# A nanobody against ribosomal protein uL18

A glycine lies just past the end of a helix in bacterial uL18, a protein of the large ribosomal subunit. Having no side chain, it leaves its backbone open to a partner, here a nanobody (VHH). All structures and outcomes described below are model predictions, not experimental results.

Target sequence: MSSKTLSSRKRVHRRIRKKISGTATRPRLSVYRSNKSIYAQLINDETATTLVAACLKEVEVSGSKIDQARAVGRALATKAMEAGITTVVFDRSGYIYHGRVKALAEGARGERKEDGTNELLQF

Starting nanobody: QLQLVESGGGLVQAGGSLRLSCTASGSSNNMGWFRQGPGKEREFVAVINLYKGRTYYVDSVKGRFTISRDNAKNTLYLQMNSLKSEDTAVYYCAAILISGGSIFYYWGKGTRVTVSS

Structure prediction before any mutation:
């Protein structure tokens, strides 16, 4: 009796808050940033796999770390769009939305079109 | 088994138009066109998304090429206007399946487009 009650309480207190989750048709855009690098992935959480990735090594953009992050975001989005992946869920966990993370997201969206949609990924 | 058959290639003068067709046997997928010019690697041209029919084009063909799909006939089209000599290539139809965390490409045999000056 007490074992079931304790298990129920543990389950309630450990209730997993719903997190951002990616699928094959709407993958999760996840960003990793270090002092010297930035990269991004489109993740299918149902299979724990990466569909698309882009990193700094793939872009040849001279300029600020902001410019480089934007280029990585655009490179990720271009790969995705060429495969017909147009909509993602942006994972903001772990980073404040500014600086290089913001620049990467802006690069992944591309320019805002007049109809209110993004040039590239929608999120 | 998915099969893709392209048609509509040929010789056309610069400034002219041509319409490519691709008939698919099998399931609906994202579909697109790629091309391989002389001495070049295969490059992306255009894609149409199964979800809501969104399209995306390589910059060099924007405003000149239009991709479309007739779902009833399971047929993909590429309308090519204002053709340039640099558009000369073998054009490949592609079916793009996103499944099991992977992206799979299925290719047709290609149809040749030659643009003469």
């Amino acid at each position: 009796m007490s074992s079931k009650t304790l298990s129920s309480r543990k389950r309630v207190h450990r209730r997993i808050r719903k997190k951002i989750s990616g699928t094959a048709t709407r993958p999760r855009l996840s960003v990793y940033r270090s002092n010297k690098s930035i990269y991004a992935q489109l993740i299918n959480d149902e299979t724990a796999t990466t569909l698309v990735a882009a990193c700094l090594k793939e872009v040849e953009v001279s300029g600020s770390k902001i410019d480089q992050a934007r280029a990585v975001g655009r490179a990720l989005a271009t790969k995705a769009m060429e495969a017909g992946i147009t909509t993602v869920v942006f994972d903001r966990s772990g980073y404040i939305y500014h600086g290089r993370v913001k620049a990467l997201a802006e690069g992944a969206r591309g320019e805002r079109k007049e109809d209110g949609t993004n040039e590239l990924l929608q999120f | 088994q998915l099969q893709l058959v392209e048609s509509g290639g040929g010789l056309v003068q610069a400034g002219g138009s041509l319409r490519l067709s691709c008939t698919a046997s099998g399931s609906s997928n994202n579909m697109g066109w790629f091309r391989q010019g002389p001495g070049k690697e295969r490059e992306f041209v255009a894609v149409i998304n199964l979800y809501k029919g969104r399209t995306y084009y390589v910059d060099s063909v924007k405003g000149r090429f239009t991709i479309s799909r007739d779902n009833a006939k399971n047929t993909l089209y590429l309308q090519m206007n204002s053709l340039k000599s640099e558009d000369t290539a073998v054009y490949y139809c592609a079916a793009i399946l996103i499944s099991g965390g992977s992206i799979f490409y299925y290719w047709g045999k290609g149809t040749r487009v030659t643009v003469s000056s």

Numbering runs sequentially along each chain and follows no antibody scheme. The target's glycine is Gly84, preceded by helical Met81, Glu82 and Ala83 and followed in its loop by Ile85, Thr86 and Thr87. Each variant is compared with the template, the best design so far, and every mutation is in the binder.

1. Asn30Arg is predicted to be very harmful. Binder Asn30 hydrogen-bonds to the backbone of target Ala83 and Gly84, whereas the arginine variant cannot be placed reliably. A long, charged side chain probably cannot reproduce the close fit of a short amide.

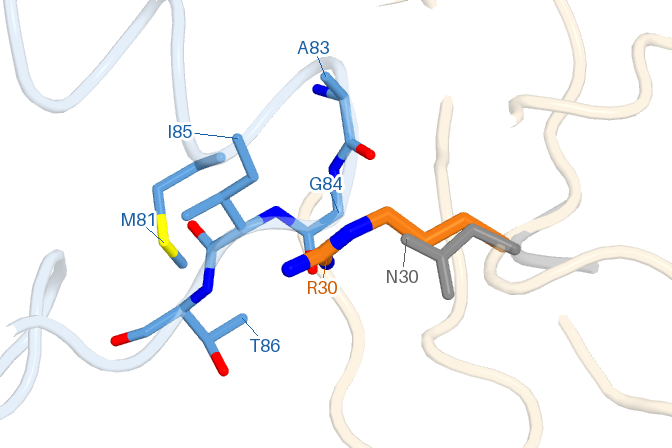
Asn30Arg overlaid on the template's pose near target Ala83 and Gly84, with the old side chain gray, the new one orange and target residues blue. These views use one predicted model apiece and draw its polar contacts as dashes; the text goes by what most predictions agree on, which may be fewer bonds.

2. Arg54Ile is superior by the score and becomes the template. Arginine lies against target Thr86 and Gln122, while isoleucine keeps only Thr86. A compact hydrocarbon may suit the threonine's methyl group better than a flexible, charged chain does.

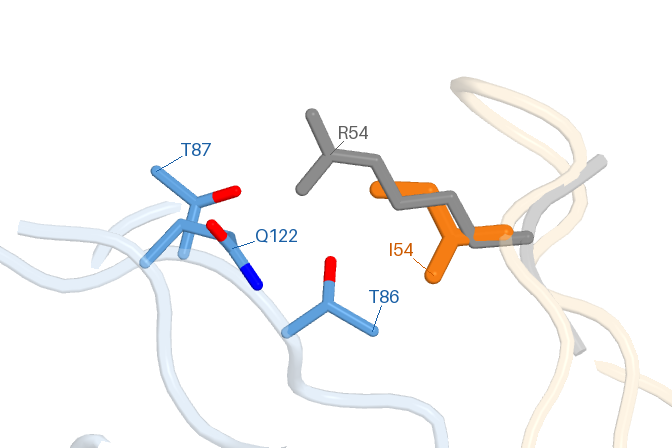
Arg54Ile beside target Thr86, Thr87 and Gln122.

3. Ile54Asn is far inferior by the score. Isoleucine rests against target Thr86, but asparagine scarcely reaches it. As the two are similar in length, the result suggests that nonpolar bulk matters here.

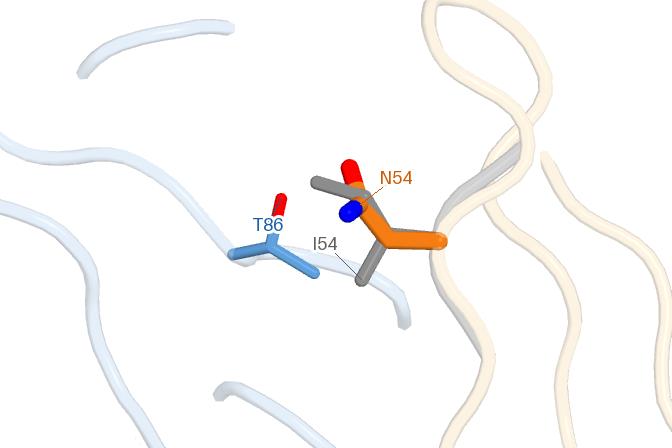
Ile54Asn beside target Thr86.

4. Lys52Asn is predicted to be helpful and is carried forward. Lysine only grazes target Thr87, whereas asparagine forms a hydrogen bond with Thr86. The gain plausibly comes from replacing a mobile, little-used chain with a short polar group that meets a partner.

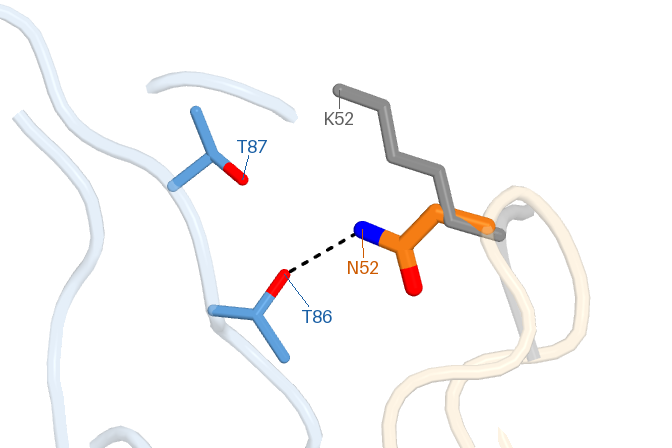
Lys52Asn with target Thr86 and Thr87.

5. By the score, Asn30Tyr is far inferior to the template. Asparagine fits against target Gly84 and bonds to the backbone there and at Ala83; with tyrosine, no dependable arrangement emerges. The ring is probably too large for this spot.

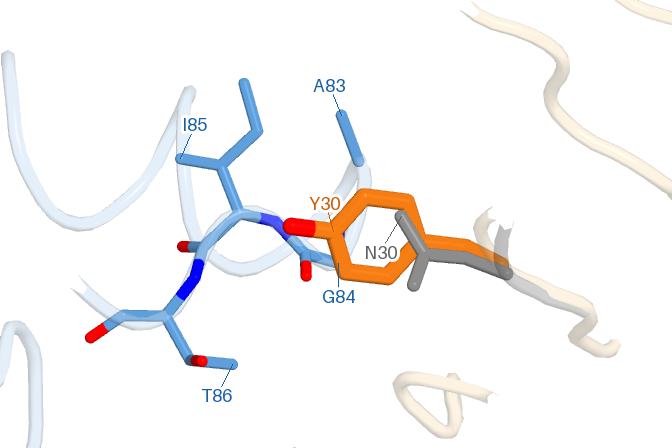
Asn30Tyr overlaid on the template's pose near target Ala83 through Thr86.

6. Tyr51Asp is superior by the score and joins the template. Neither the tyrosine nor the aspartate makes a consistent contact with the target, so the contacts do not explain the improvement.

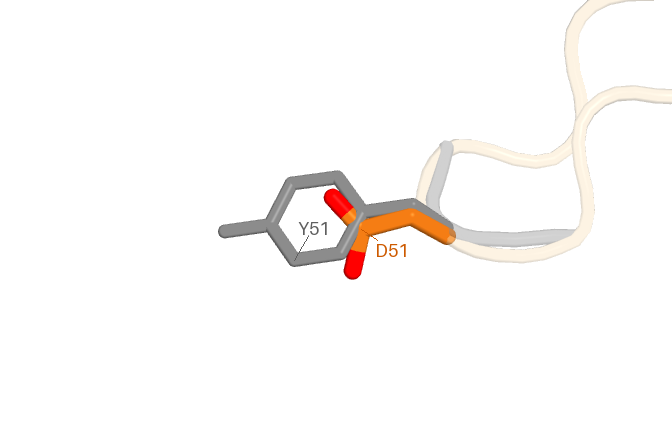
Tyr51Asp, with no target residue near enough to draw.

7. Asn30Asp is predicted to do great harm. The binder leaves its original pose, and in place of bonds to target Ala83 and Gly84, the aspartate makes a salt bridge with target Arg92, touches target Ile96 and bonds to the Tyr97 backbone. Aspartate matches asparagine in size but lacks its hydrogen-bond donor, which suggests that the original site needs the neutral amide itself.

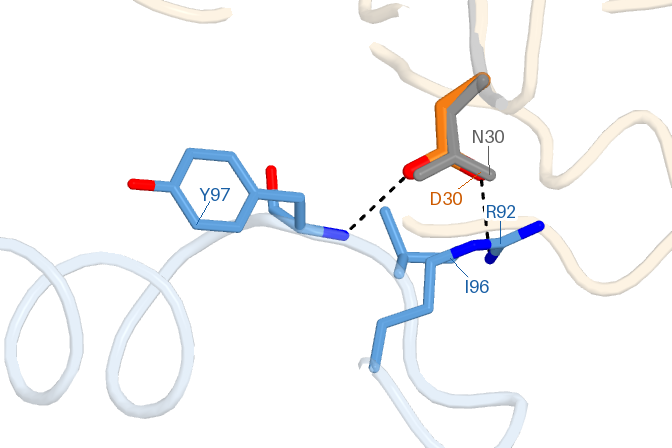
Asn30Asp with target Arg92, Ile96 and Tyr97, the template overlaid on the variant's pose.

8. With Val47Arg, the design is far inferior by the score. Valine sits against target Glu82 and Gly84, and the variant has no trustworthy pose. Although arginine could in principle pair with the glutamate, there seems to be too little room for it.

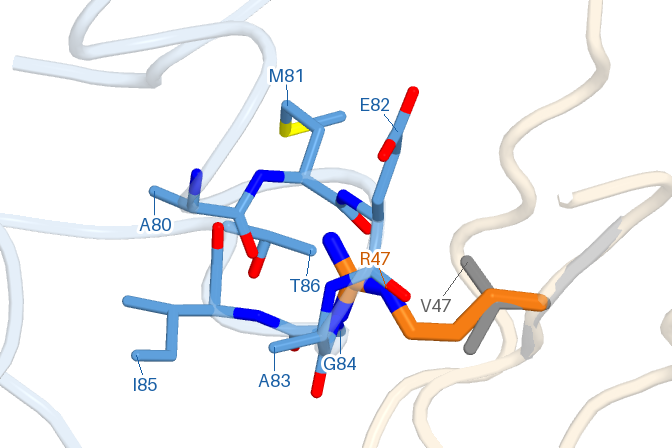
Val47Arg overlaid on the template's pose near target Glu82 and Gly84.

9. Ile96Lys is predicted to be harmful. Nonpolar contact with target Ala83 gives way to a hydrogen bond to its backbone. Contacts appear elsewhere with target Thr25, Asn44 and Thr86, but binder Asn30 loses its bond to Ala83, and binder Val47 and Ile98 part from target Glu82 and Leu51, respectively. The additions apparently fail to repay the losses.

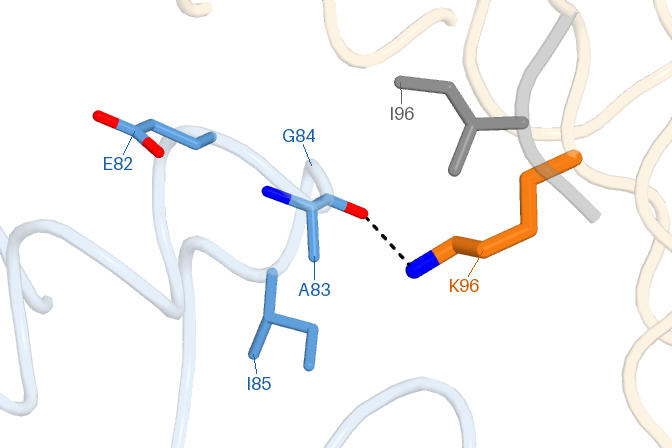
Ile96Lys beside target Glu82 through Ile85.

10. Ile54Asn, now on a template carrying Asp51 and Asn52, is again far inferior by the score. Contact with target Thr86 dwindles as before, and binder Asn30 also loses its bond to the Gly84 backbone. The preference for isoleucine thus survives the nearby mutations.

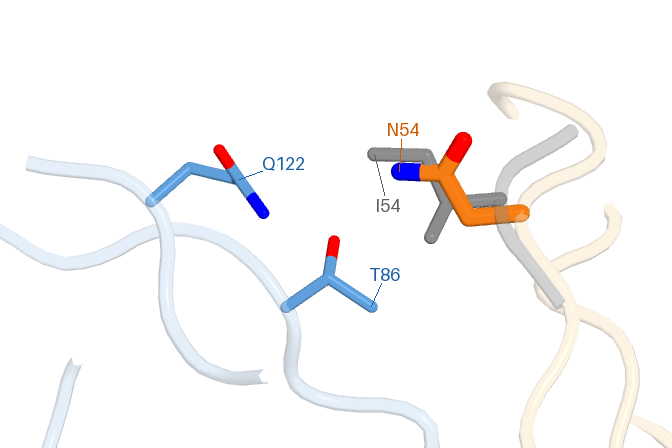
Ile54Asn with target Thr86 and Gln122.

11. Val47Tyr is predicted to be severely harmful. Valine's fit against target Glu82 and Gly84 is replaced by an uncertain placement of the whole binder. Tyrosine is uncharged, so bulk alone may be enough to disturb this position.

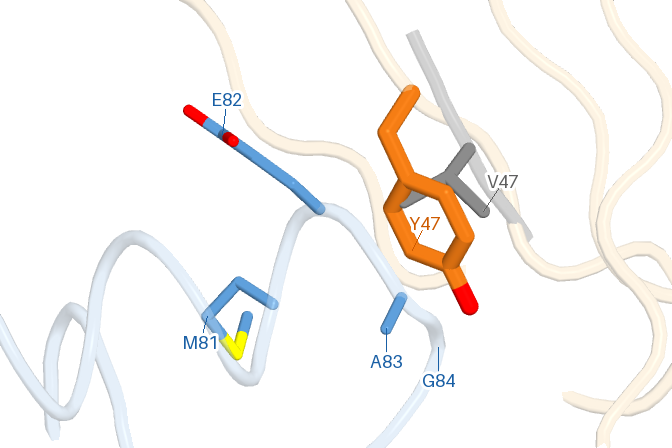
Val47Tyr near target Met81 through Gly84.

12. Asn52Gln is inferior by the score. Both amides hydrogen-bond to target Thr86, so the contacts offer no clear reason. Glutamine's extra methylene may make the same bond more costly to hold in place.

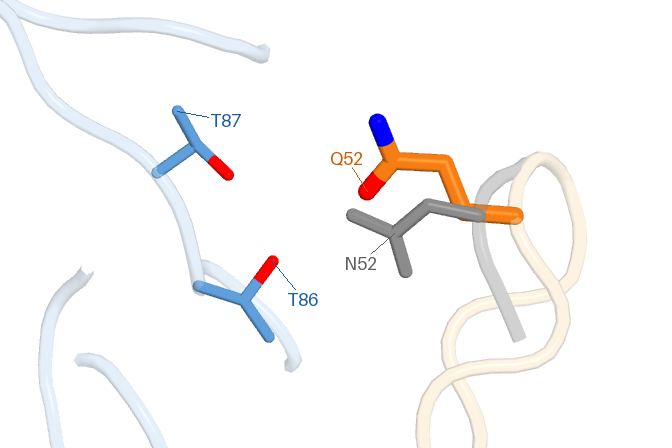
Asn52Gln beside target Thr86 and Thr87.

13. For Asn49Gln, the predicted harm is large. Asparagine bonds to the backbone of target Gly84 and leans on Thr86. Glutamine bonds to both, but the pose shifts, and binder Asn52 and Ile54 lose their hold on Thr86. The longer chain seems to satisfy itself at its neighbours' expense.

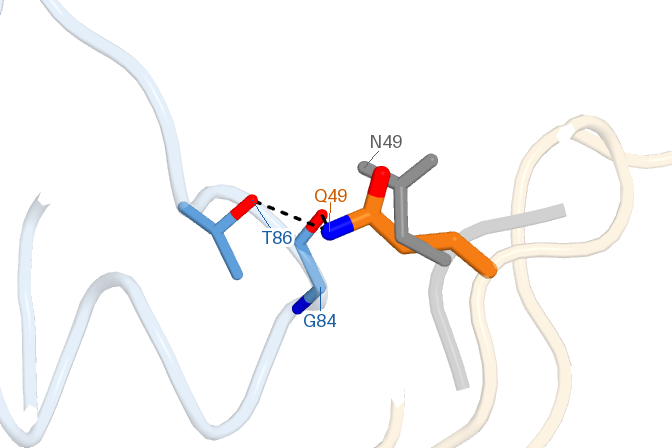
Asn49Gln with target Gly84 and Thr86.

14. Tyr56Lys comes out far inferior by the score. The ring spans target Met81, Glu82 and Leu120. Lysine keeps Met81 and bonds to the Glu119 backbone, but brings its charge near target Lys113, while binder Asn30 loses its bond to Gly84. Reduced packing and charge repulsion probably both contribute, despite a new contact between binder Ile103 and target Leu51.

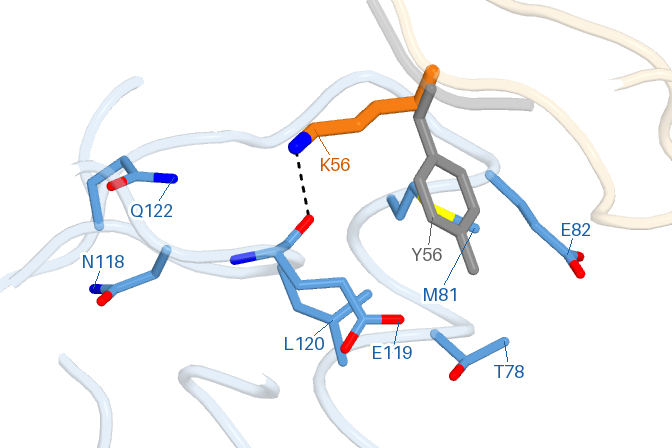
Tyr56Lys among target Met81, Glu82, Glu119 and Leu120.

15. Tyr105Arg is predicted to be harmless, leaving the design about level, and the template keeps its tyrosine. The ring only brushes target Glu82 and Ala83, and arginine likewise skims Ala83, while binder Ile103 gains contact with target Leu51. So marginal a position can presumably accept different chemistries.

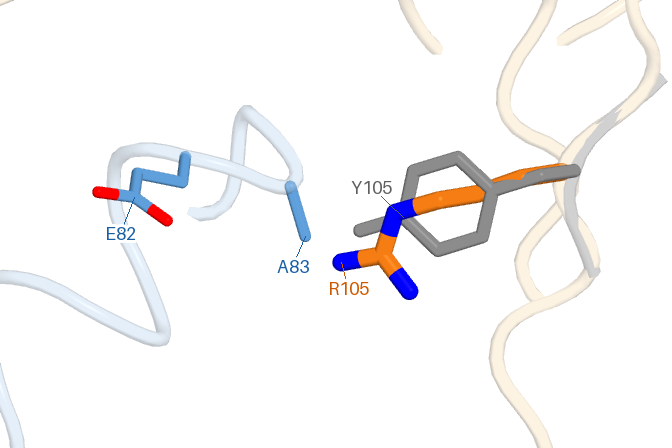
Tyr105Arg near target Glu82 and Ala83.

16. Ser102Met is predicted to be highly harmful. Serine makes only glancing contact with target Leu51. Methionine lies against target Ser30, Val31, Tyr32, Tyr39 and Gln41, with the binder in a different pose. The added hydrophobic chain may favor another patch at the cost of the original interface.

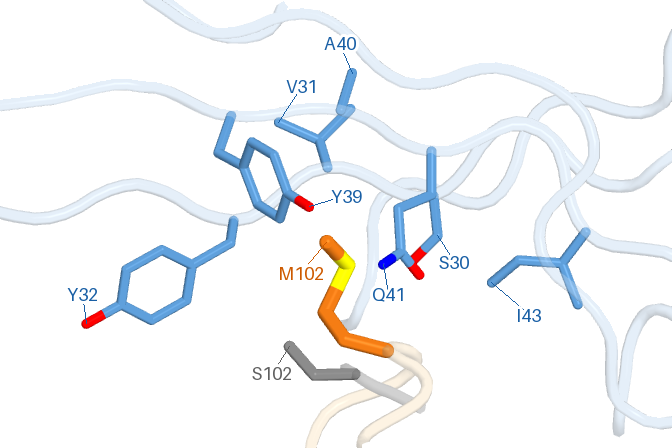
Ser102Met with target Ser30, Val31, Tyr32, Tyr39 and Gln41, the template overlaid on the variant's pose.

17. Asn49Val is far inferior by the score. Valine touches target Gly84, but its side chain cannot make asparagine's bond to that backbone. Binder Asn30 also loses its bond to Gly84, Val47 its contact there, and Asn52 its bond to Thr86. Together with the glutamine variant, this implies that position 49 needs both polarity and short reach.

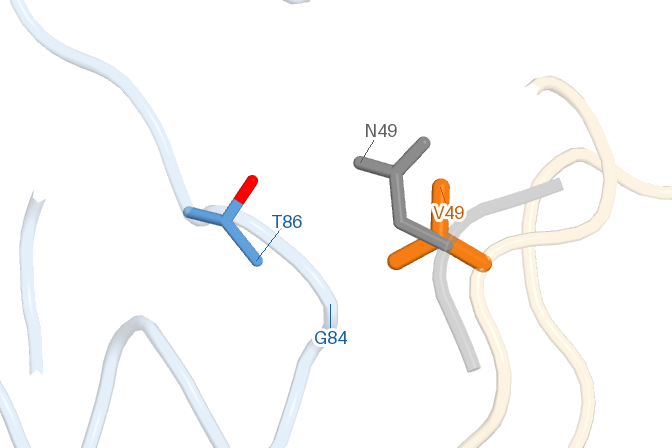
Asn49Val beside target Gly84 and Thr86.

18. Great harm is predicted for Val47Glu. Valine nestles against target Glu82 and Gly84, but the glutamate variant yields no convincing complex. Repulsion from Glu82 may contribute, though the arginine and tyrosine variants point to a broader need for a small, nonpolar residue.

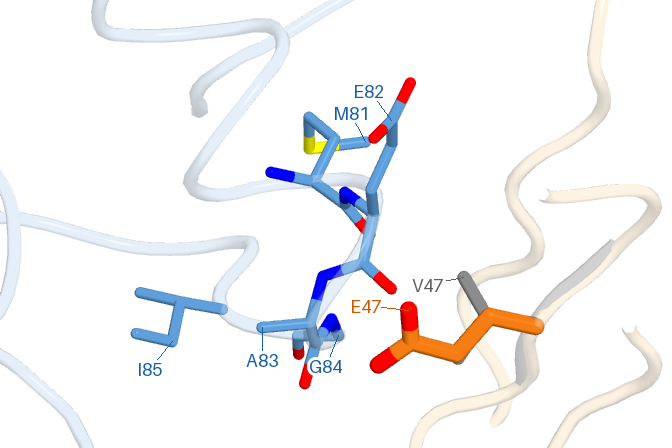
Val47Glu overlaid on the template's pose near target Glu82 and Gly84.

The best design overall carries Tyr51Asp/Lys52Asn/Arg54Ile. It is far superior to the start by the score, and its interface is predicted with confidence.

Final nanobody: QLQLVESGGGLVQAGGSLRLSCTASGSSNNMGWFRQGPGKEREFVAVINLDNGITYYVDSVKGRFTISRDNAKNTLYLQMNSLKSEDTAVYYCAAILISGGSIFYYWGKGTRVTVSS

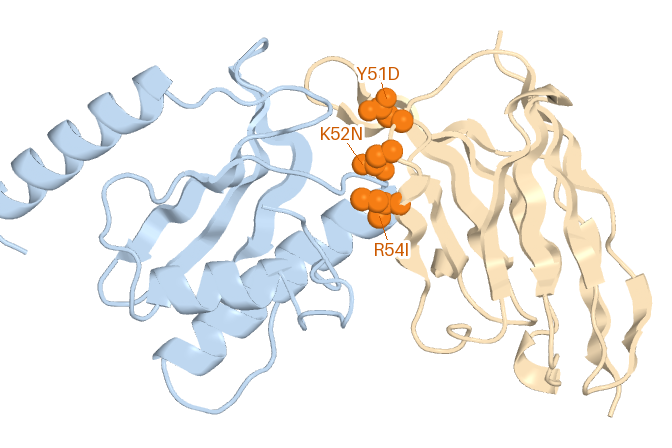
The final complex, with the target pale blue, the binder pale orange and the side chains of Tyr51Asp/Lys52Asn/Arg54Ile as orange spheres.

Against this target, the predictions favor short, neutral amides facing the helix end and its loop: binder Asn30 on the backbone of Ala83 and Gly84, Asn49 on the backbone of Gly84, and Asn52 on Thr86. Around them they favor fitted packing, with binder Val47 against Glu82 and Gly84, Ile54 against Thr86, Ile96 against Ala83, and the Tyr56 ring across Met81, Glu82 and Leu120. Binder Phe44, Ile98, Gly100 and Ile103 also touch the target, although no variant tests them. Binder position 51 does better with aspartate for no evident reason, and position 105 tolerates arginine.

The predictions disfavor lengthening the asparagines or removing their amides, placing bulk or charge at 47, a small polar residue at 54, lysine at 56 or 96, and methionine at 102. New contacts are a poor trade here when they move the binder or break the hydrogen bonds around the target's glycine.